Reading a nanobody interface on RimM

A methionine juts from a helix of the ribosome maturation factor RimM, flanked by a glutamate and a tyrosine. This helix, with nearby loops and strands, forms the site for a designed nanobody.

The target sequence: MSDLICVGSVAGSFGVRGEVRLKSFCAVPEDIEMYSPLTDESGTARYPIVLTRAIKNGFAAHLGGVETKEEADALKGLRLYTQRDRLPSLPDDEFYHTDLIGLEVFDTGGTLLGKVISVQNHGAADLLEIGGAGLKSPVLLPFTQAAVPTVDLEQRRIVADPPEGLF

The starting nanobody: QVQLVESGGGLVQAGGSLRLSCAASGSDFSFFYMGWYRQAPGKQREVVATSFEGFPPFYADSVKGRFTISRDNDKNTVDLQMNNLKPEDTADYYCRAISQGTRHGPRKYWGQGTQVTVSS

Computed backbone of the complex, before any changes:
Amino acid sequence: MSDLICVGSVAGSFGVRGEVRLKSFCAVPEDIEMYSPLTDESGTARYPIVLTRAIKNGFAAHLGGVETKEEADALKGLRLYTQRDRLPSLPDDEFYHTDLIGLEVFDTGGTLLGKVISVQNHGAADLLEIGGAGLKSPVLLPFTQAAVPTVDLEQRRIVADPPEGLF
Amino acid sequence: QVQLVESGGGLVQAGGSLRLSCAASGSDFSFFYMGWYRQAPGKQREVVATSFEGFPPFYADSVKGRFTISRDNDKNTVDLQMNNLKPEDTADYYCRAISQGTRHGPRKYWGQGTQVTVSS
């Protein structure tokens, strides 16, 4: 049994020299670099990483051994793992709504998106109402593992991977 | 307490060379990740070159072919050979290291920096 935890994914190439668009699910998104080298799900392929700059909803990053756009494109969708015991804490899967209010919400590249101002349920699923941080009006973010990969109550942070265009 | 100490900075004419060195002291830690960053006045800090234990190094596009990173694990040092220097290479240069896992997880370390000035 593997005790590996997914901490990010490759969203595609960045530029033409083999950098990737990297999404971080770490509670402090830039900390993904500290867990280098990362692995694939099997734990056999190993990737040292270097973050080169923050971009919208991610980072431009170098993955060791990836030198061309074609190589970077081939990794689109790759999920990246580290050992559970290297992480300072793990997000819980169940949360009281009152514990979520006031948490800062960051995208997978560490950009502040806002704060949770309420949790709503108008149907089959919960929605996080996100406000502040220069938003013109509150944004409703689906509270799913896909859109909210990380909730860290100890660090008082949420990491979001929002649907395109929502922010 | 781990300390990173940079040396080798200074004033050099365009086209010249400098060698920066960074020594880590205060621990028997091995470091998977040792590298160099720079920050020019009014700009954000950027990665220049990174050495990974057991992997080929990384170089920023702006320095490929001109800079070479090398590492001596016995001395816990990382050096940056900078050739064909340009005025745009003028910056404070910082050493960075990331320890491998301790009981508190990996930790980031930064040096105090060394100034490189490239005159035209």
């Amino acid at each position: 049994m593997s005790d590996l935890i997914c901490v990010g994914s490759v969203a595609g190439s960045f530029g033409v020299r083999g950098e990737v668009r990297l999404k971080s699910f770490c509670a402090v998104p830039e900390d993904i670099e500290m867990y280098s080298p990362l692995t694939d799900e099997s734990g056999t392929a190993r990737y040292p990483i270097v973050l080169t700059r923050a971009i919208k909803n991610g980072f431009a990053a170098h993955l060791g051994g990836v030198e061309t756009k074609e190589e970077a494109d081939a990794l689109k969708g790759l999920r990246l793992y580290t050992q559970r015991d290297r992480l300072p804490s793990l997000p819980d899967d169940e949360f009281y709504h009152t514990d979520l209010i006031g948490l800062e919400v960051f995208d997978t590249g560490g950009t502040l998106l806002g704060k949770v101002i309420s949790v709503q349920n108008h149907g089959a699923a919960d929605l996080l109402e996100i406000g502040g941080a220069g938003l013109k009006s509150p944004v409703l973010l689906p509270f799913t593992q896909a859109a909210v990969p990380t909730v860290d109550l100890e660090q008082r942070r949420i990491v979001a991977d929002p649907p395109e265009g929502l922010f | 307490q781990v300390q990173l100490v940079e040396s080798g900075g200074g004033l050099v004419q365009a086209g010249g060379s400098l060698r920066l060195s960074c020594a880590a002291s205060g621990s028997d830690f091995s470091f998977f990740y040792m590298g160099w960053y720079r920050q020019a006045p009014g700009k954000q800090r950027e990665v220049v070159a990174t050495s990974f234990e057991g992997f080929p190094p990384f170089y920023a596009d702006s320095v490929k072919g001109r800079f070479t990173i090398s590492r001596d694990n016995d001395k816990n040092t990382v050096d940056l050979q900078m050739n064909n220097l340009k005025p745009e290479d003028t910056a404070d240069y910082y050493c960075r290291a990331i320890s491998q896992g301790t009981r508190h997880g990996p930790r980031k370390y930064w040096g105090q920096g060394t100034q490189v000035t490239v005159s035209s």

Numbering runs sequentially along each chain, without an antibody scheme. All structures and binding changes here come from computer prediction, and none is measured. Mutations are always in the nanobody, and each candidate is built on and compared with the best design so far, initially the starting one.

Q: What does Phe32→Gly + Phe55→Asn + Ile98→Val + Gly105→Ala do?

A: Predicted binding is greatly reduced, and no reliable pose emerges. Originally, Phe32 in CDR1 covers the target's Ser36, Pro37 and Pro48, and Phe55 in CDR2 lies against its Arg46 and Pro48. In CDR3, Ile98 meets the target's Met34 and Gly105 only grazes its Arg86. Removing two rings from a proline-rich surface is plausibly costly, but no one mutation can be blamed.

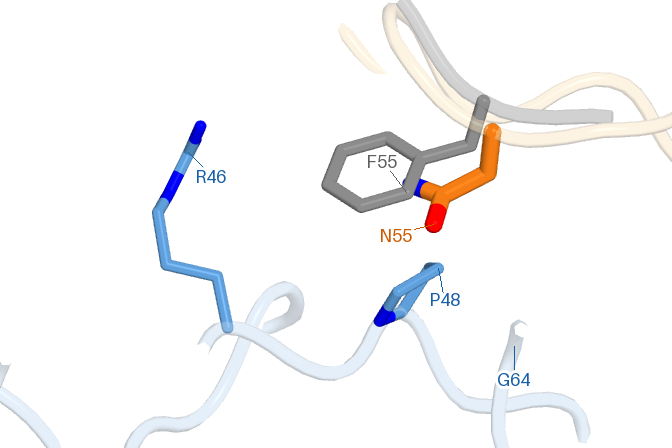
Phe55→Asn, overlaid on the earlier pose near target Arg46 and Pro48, with the old side chain gray, the new one orange and target residues blue. Only one of the repeated predictions is pictured each time, with dashes for its possible hydrogen bonds; a bond that most other predictions lack is treated as absent in the text.

Q: How does Phe32→Met + Ile98→Val + Pro106→Arg + Lys108→Thr fare?

A: This candidate is a far poorer predicted binder, with no dependable placement. Besides replacing the Phe32 ring, it alters the three CDR3 residues around the target's Met34. Pro106 also touches the target's Tyr35, and Lys108 forms a salt bridge with its Asp31. Disturbing the largely nonpolar cradle around the methionine may contribute.

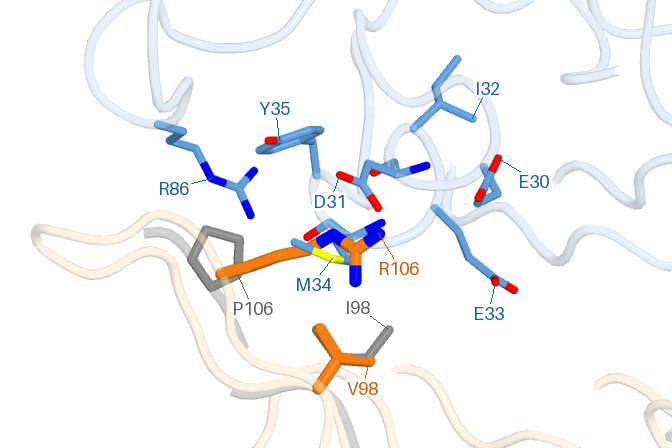
Pro106→Arg and Ile98→Val, overlaid on the earlier pose near target Met34, Tyr35 and Arg86.

Q: What follows from Tyr33→Asn + Phe52→Trp + Phe55→Tyr + Gly105→Gln?

A: Predicted affinity falls sharply, and the docking becomes uncertain. In the starting design, Tyr33 in CDR1 hydrogen-bonds to the target's Glu33, while Phe52 in CDR2 rests on its Pro48, Ile49 and Val50. Enlarging both CDR2 rings could crowd this patch, although the other mutations may matter too.

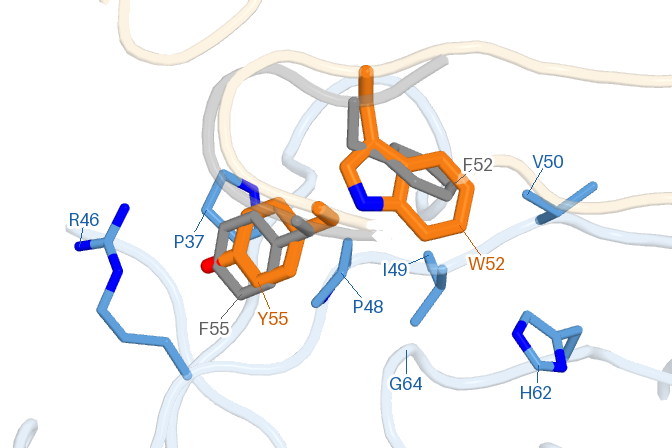
Phe52→Trp and Phe55→Tyr beside target Arg46, Pro48, Ile49 and Val50.

Q: What about Pro106→Gly alone?

A: It is predicted to destabilize the complex severely, leaving no trustworthy pose. Proline sets a small nonpolar ring against the target's Met34 and Tyr35 and restricts its own backbone. Glycine offers neither property, so lost contact and a looser CDR3 are both reasonable explanations.

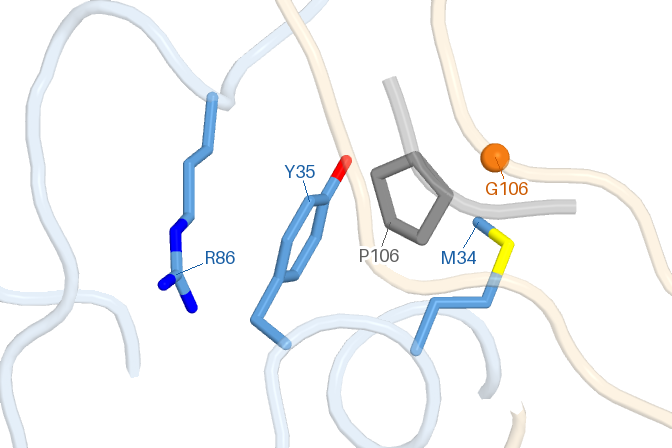
Pro106→Gly beside target Met34, Tyr35 and Arg86.

Q: And Pro106→Leu?

A: Predicted binding is again much reduced, with the nanobody's position unresolved. Leucine could supply plenty of nonpolar surface to the target's Met34 and Tyr35, so hydrophobicity alone seems insufficient. Together with the glycine result, this suggests that proline's compact shape or backbone constraint is what counts.

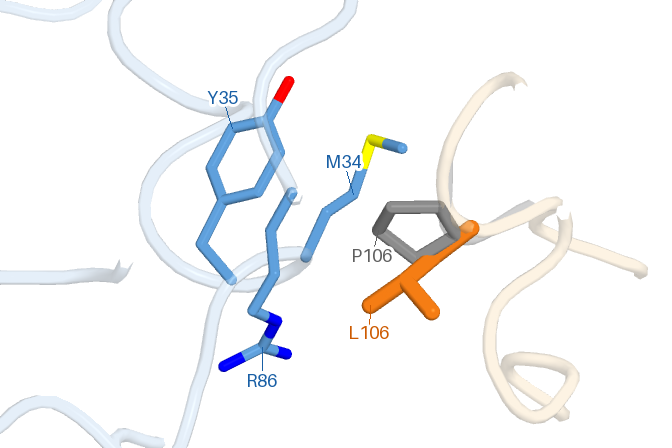
Pro106→Leu beside target Met34, Tyr35 and Arg86.

Q: Where does Phe32→Gly + Tyr33→Trp + Phe52→Trp + Ile98→Gln lead?

A: The set is expected to reduce affinity greatly, and no convincing complex forms. It strips the ring from the target's Pro37 and Pro48, adds bulk at its Glu33 and Val50, and puts a polar amide where isoleucine meets its Met34. Any of these could be responsible.

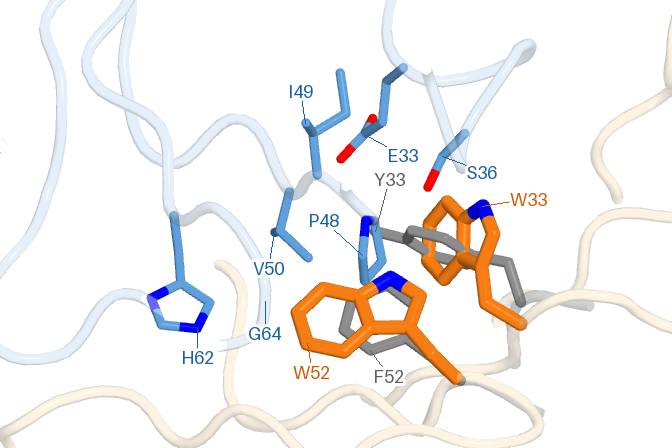
Phe52→Trp and Tyr33→Trp near target Glu33, Pro48, Ile49 and Val50.

Q: What is the effect of Phe58→Ser?

A: The result is a much poorer predicted binder that finds no settled orientation. Phe58, in CDR2, lies across Val50 and His62 on the target's strands. A small polar serine probably cannot reach or cover that surface as a broad ring does.

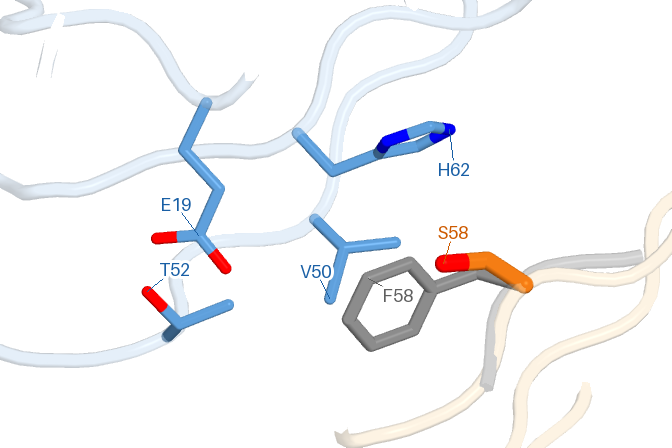
Phe58→Ser, overlaid on the earlier pose near target Val50 and His62.

Q: How does Phe58→Ala + Arg96→Tyr + Ile98→Tyr + Lys108→Met compare?

A: Predicted affinity drops steeply, with no credible pose. The ring at 58 goes again, as do the salt bridges from Arg96 in CDR3 to the target's Glu33 and from Lys108 to its Asp31. Given the serine result, alanine at 58 might be enough, so we learn little about the other mutations.

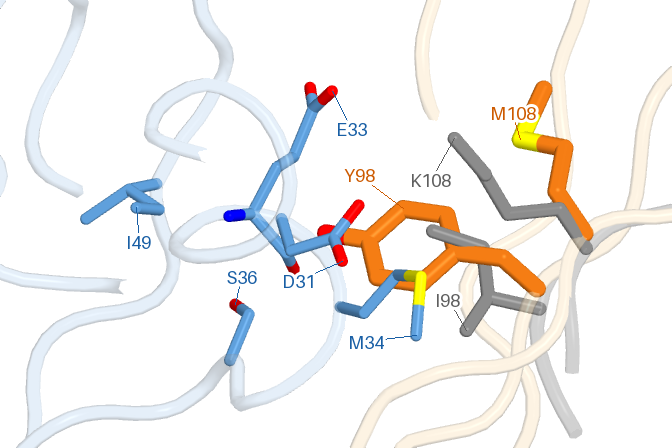
Ile98→Tyr and Lys108→Met, overlaid on the earlier pose near target Asp31, Glu33 and Met34.

Q: What happens with Phe55→Tyr by itself?

A: This mutation is predicted to destabilize the complex strongly, and the binding mode is left in doubt. Tyrosine adds just a hydroxyl to the ring that lies against the target's Arg46 and Pro48. That group may lack room or a hydrogen-bond partner, but the contacts do not explain so large an effect.

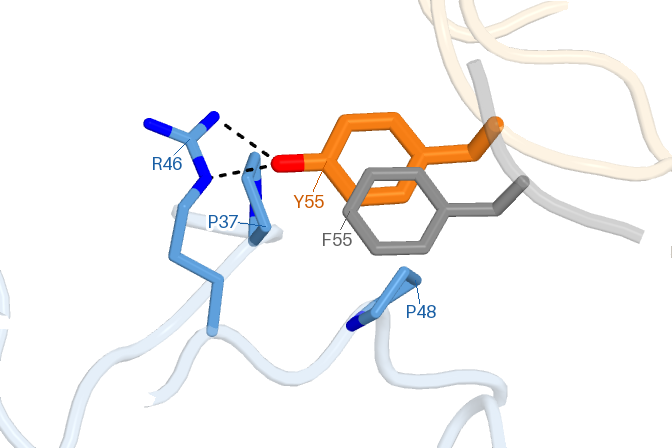
Phe55→Tyr beside target Pro37, Arg46 and Pro48.

Q: What comes of Tyr33→Lys + Phe52→Ile + Phe58→Thr + Arg96→Asn?

A: Predicted binding is far weaker, and the nanobody cannot be placed with confidence. Both partners of the target's Glu33 are replaced, and both rings on its Val50 become smaller, branched side chains. Lysine could in principle pair with the glutamate, but nothing here shows that it does.

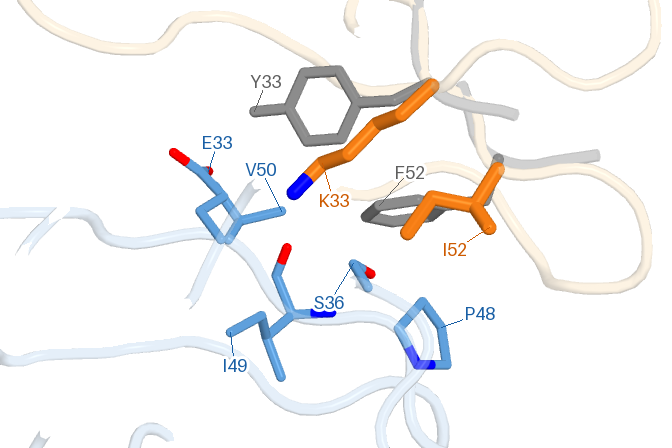
Phe52→Ile and Tyr33→Lys, overlaid on the earlier pose near target Glu33, Pro48 and Val50.

Q: What does Lys108→Asn do on its own?

A: Predicted binding is improved, and this candidate becomes the best design so far. Asparagine keeps the contact with the target's Met34 but gives up the salt bridge to its Asp31, so that pairing appears dispensable. Exposed salt bridges often contribute little, since water competes for both charges. A shorter, neutral side chain may sit more easily by the methionine, though the contacts alone do not account for the gain.

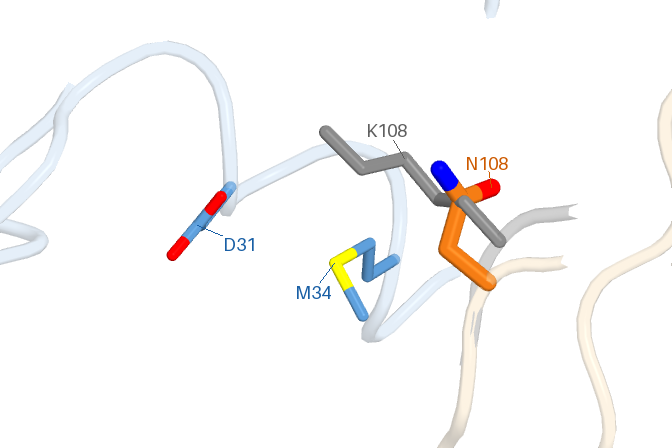
Lys108→Asn beside target Asp31 and Met34.

Q: With Asn108 in place, what does Phe58→Tyr do?

A: Predicted binding is essentially unchanged, and the mutation is not kept. Tyrosine touches the target's Val50 and His62 just as phenylalanine does, which supports the idea that the ring is what matters here. The same added hydroxyl that is so costly in the prediction at 55 is tolerated at 58.

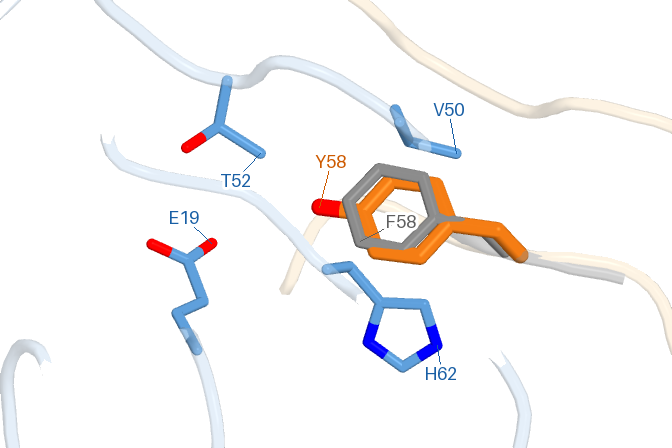
Phe58→Tyr beside target Val50 and His62.

Q: What about Asp28→Thr?

A: Predicted affinity holds about level, so Asp28 stays. Neither side chain makes a lasting contact with the target from this CDR1 position, which is probably why removing the charge matters so little.

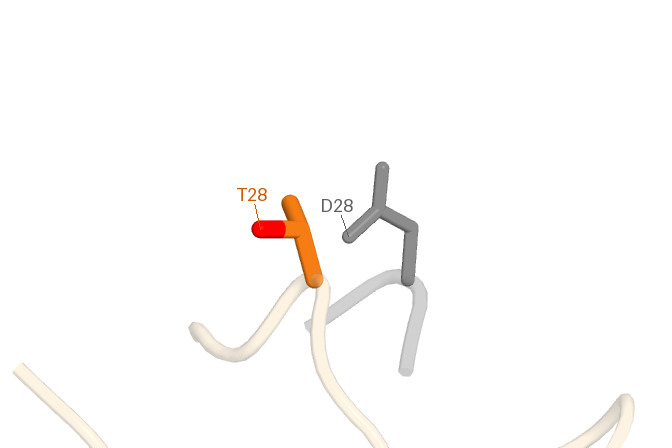
Asp28→Thr, with no target residue close enough to be drawn.

Q: How does Tyr33→Ser + Phe58→Tyr + His104→Tyr + Asn108→Pro fare?

A: This candidate is a better predicted binder, and all four mutations carry forward. Ser33 loses tyrosine's hydrogen bond and steady contact with the target's Glu33. Tyr58 keeps its hold on the target's Val50 and His62, Pro108 still meets its Met34, and CDR3 position 104 has no consistent contact before or after. Elsewhere, the nanobody's Phe55 gains the target's Pro37, while the nanobody's Thr50 lets go of the target's Val50.

Proline might stiffen CDR3, or serine might let the surfaces settle differently. Tyr58 is neutral when tried alone and the others are never isolated, so the credit belongs to the set.

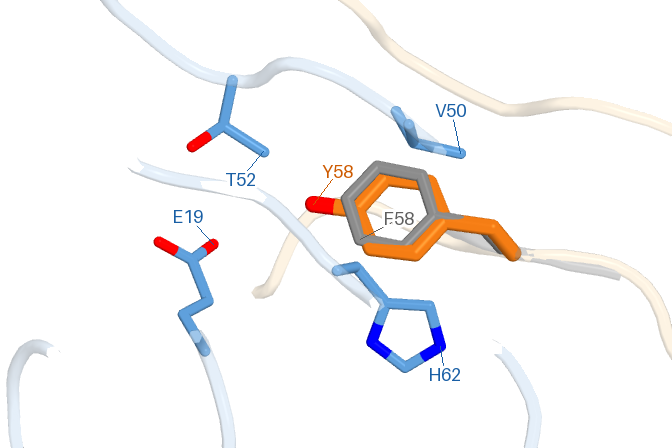
Phe58→Tyr near target Glu19, Val50, Thr52 and His62.

Q: From there, what does Tyr58→Thr + Ile98→Ser + Gly105→Val + Pro108→Asn do?

A: It is expected to reduce affinity drastically, yields no reliable pose, and is dropped. The ring over the target's Val50 and His62 disappears, a small polar residue replaces isoleucine at its Met34, and valine adds bulk near its Arg86. Asn108 is tolerated in an earlier design, so suspicion falls more on the other three. The result fits every other candidate lacking a ring at 58.

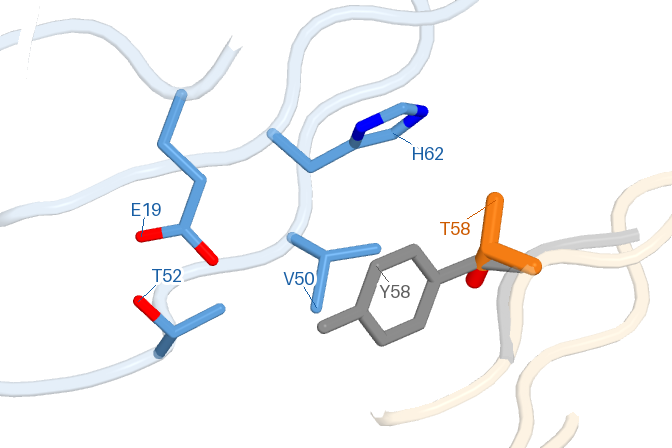
Tyr58→Thr, overlaid on the earlier pose near target Val50 and His62.

The best design overall carries Tyr33→Ser + Phe58→Tyr + His104→Tyr + Lys108→Pro relative to the start. It is a far better predicted binder, although its modelled interface is only moderately certain.

The final sequence: QVQLVESGGGLVQAGGSLRLSCAASGSDFSFFSMGWYRQAPGKQREVVATSFEGFPPYYADSVKGRFTISRDNDKNTVDLQMNNLKPEDTADYYCRAISQGTRYGPRPYWGQGTQVTVSS

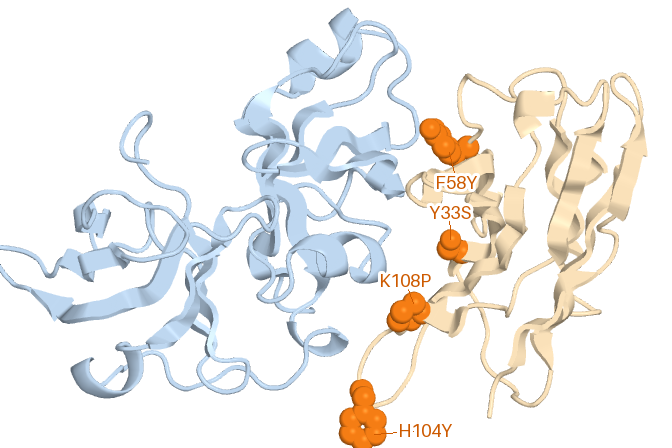
The whole final complex, with the target pale blue, the nanobody pale orange and side chains that differ from the start as orange spheres.

What, then, does RimM want from a binder? The predictions favor aromatic rings over its loops and strands: Phe55 against the target's Pro37, Arg46 and Pro48, and phenylalanine or tyrosine at 58 across its Val50 and His62. Around its Met34 they favor Pro106, which also reaches its Tyr35 and Arg86, and a compact neutral residue at 108, either asparagine or, in the final combination, proline.

The nanobody's Phe32, Phe52 and Ile98 supply further nonpolar contact, and Arg96 pairs with the target's Glu33. These are sensible to keep, though they are only ever changed in groups. Two framework contacts go untested: Val47 against the target's Val50 and Thr52, and a salt bridge from Asp61 to its Arg17.

The hydrogen bond from Tyr33 and the salt bridge from Lys108 both appear expendable. What the predictions disfavor most clearly is replacing Pro106, adding a hydroxyl to Phe55, or trading the ring at 58 for a small side chain.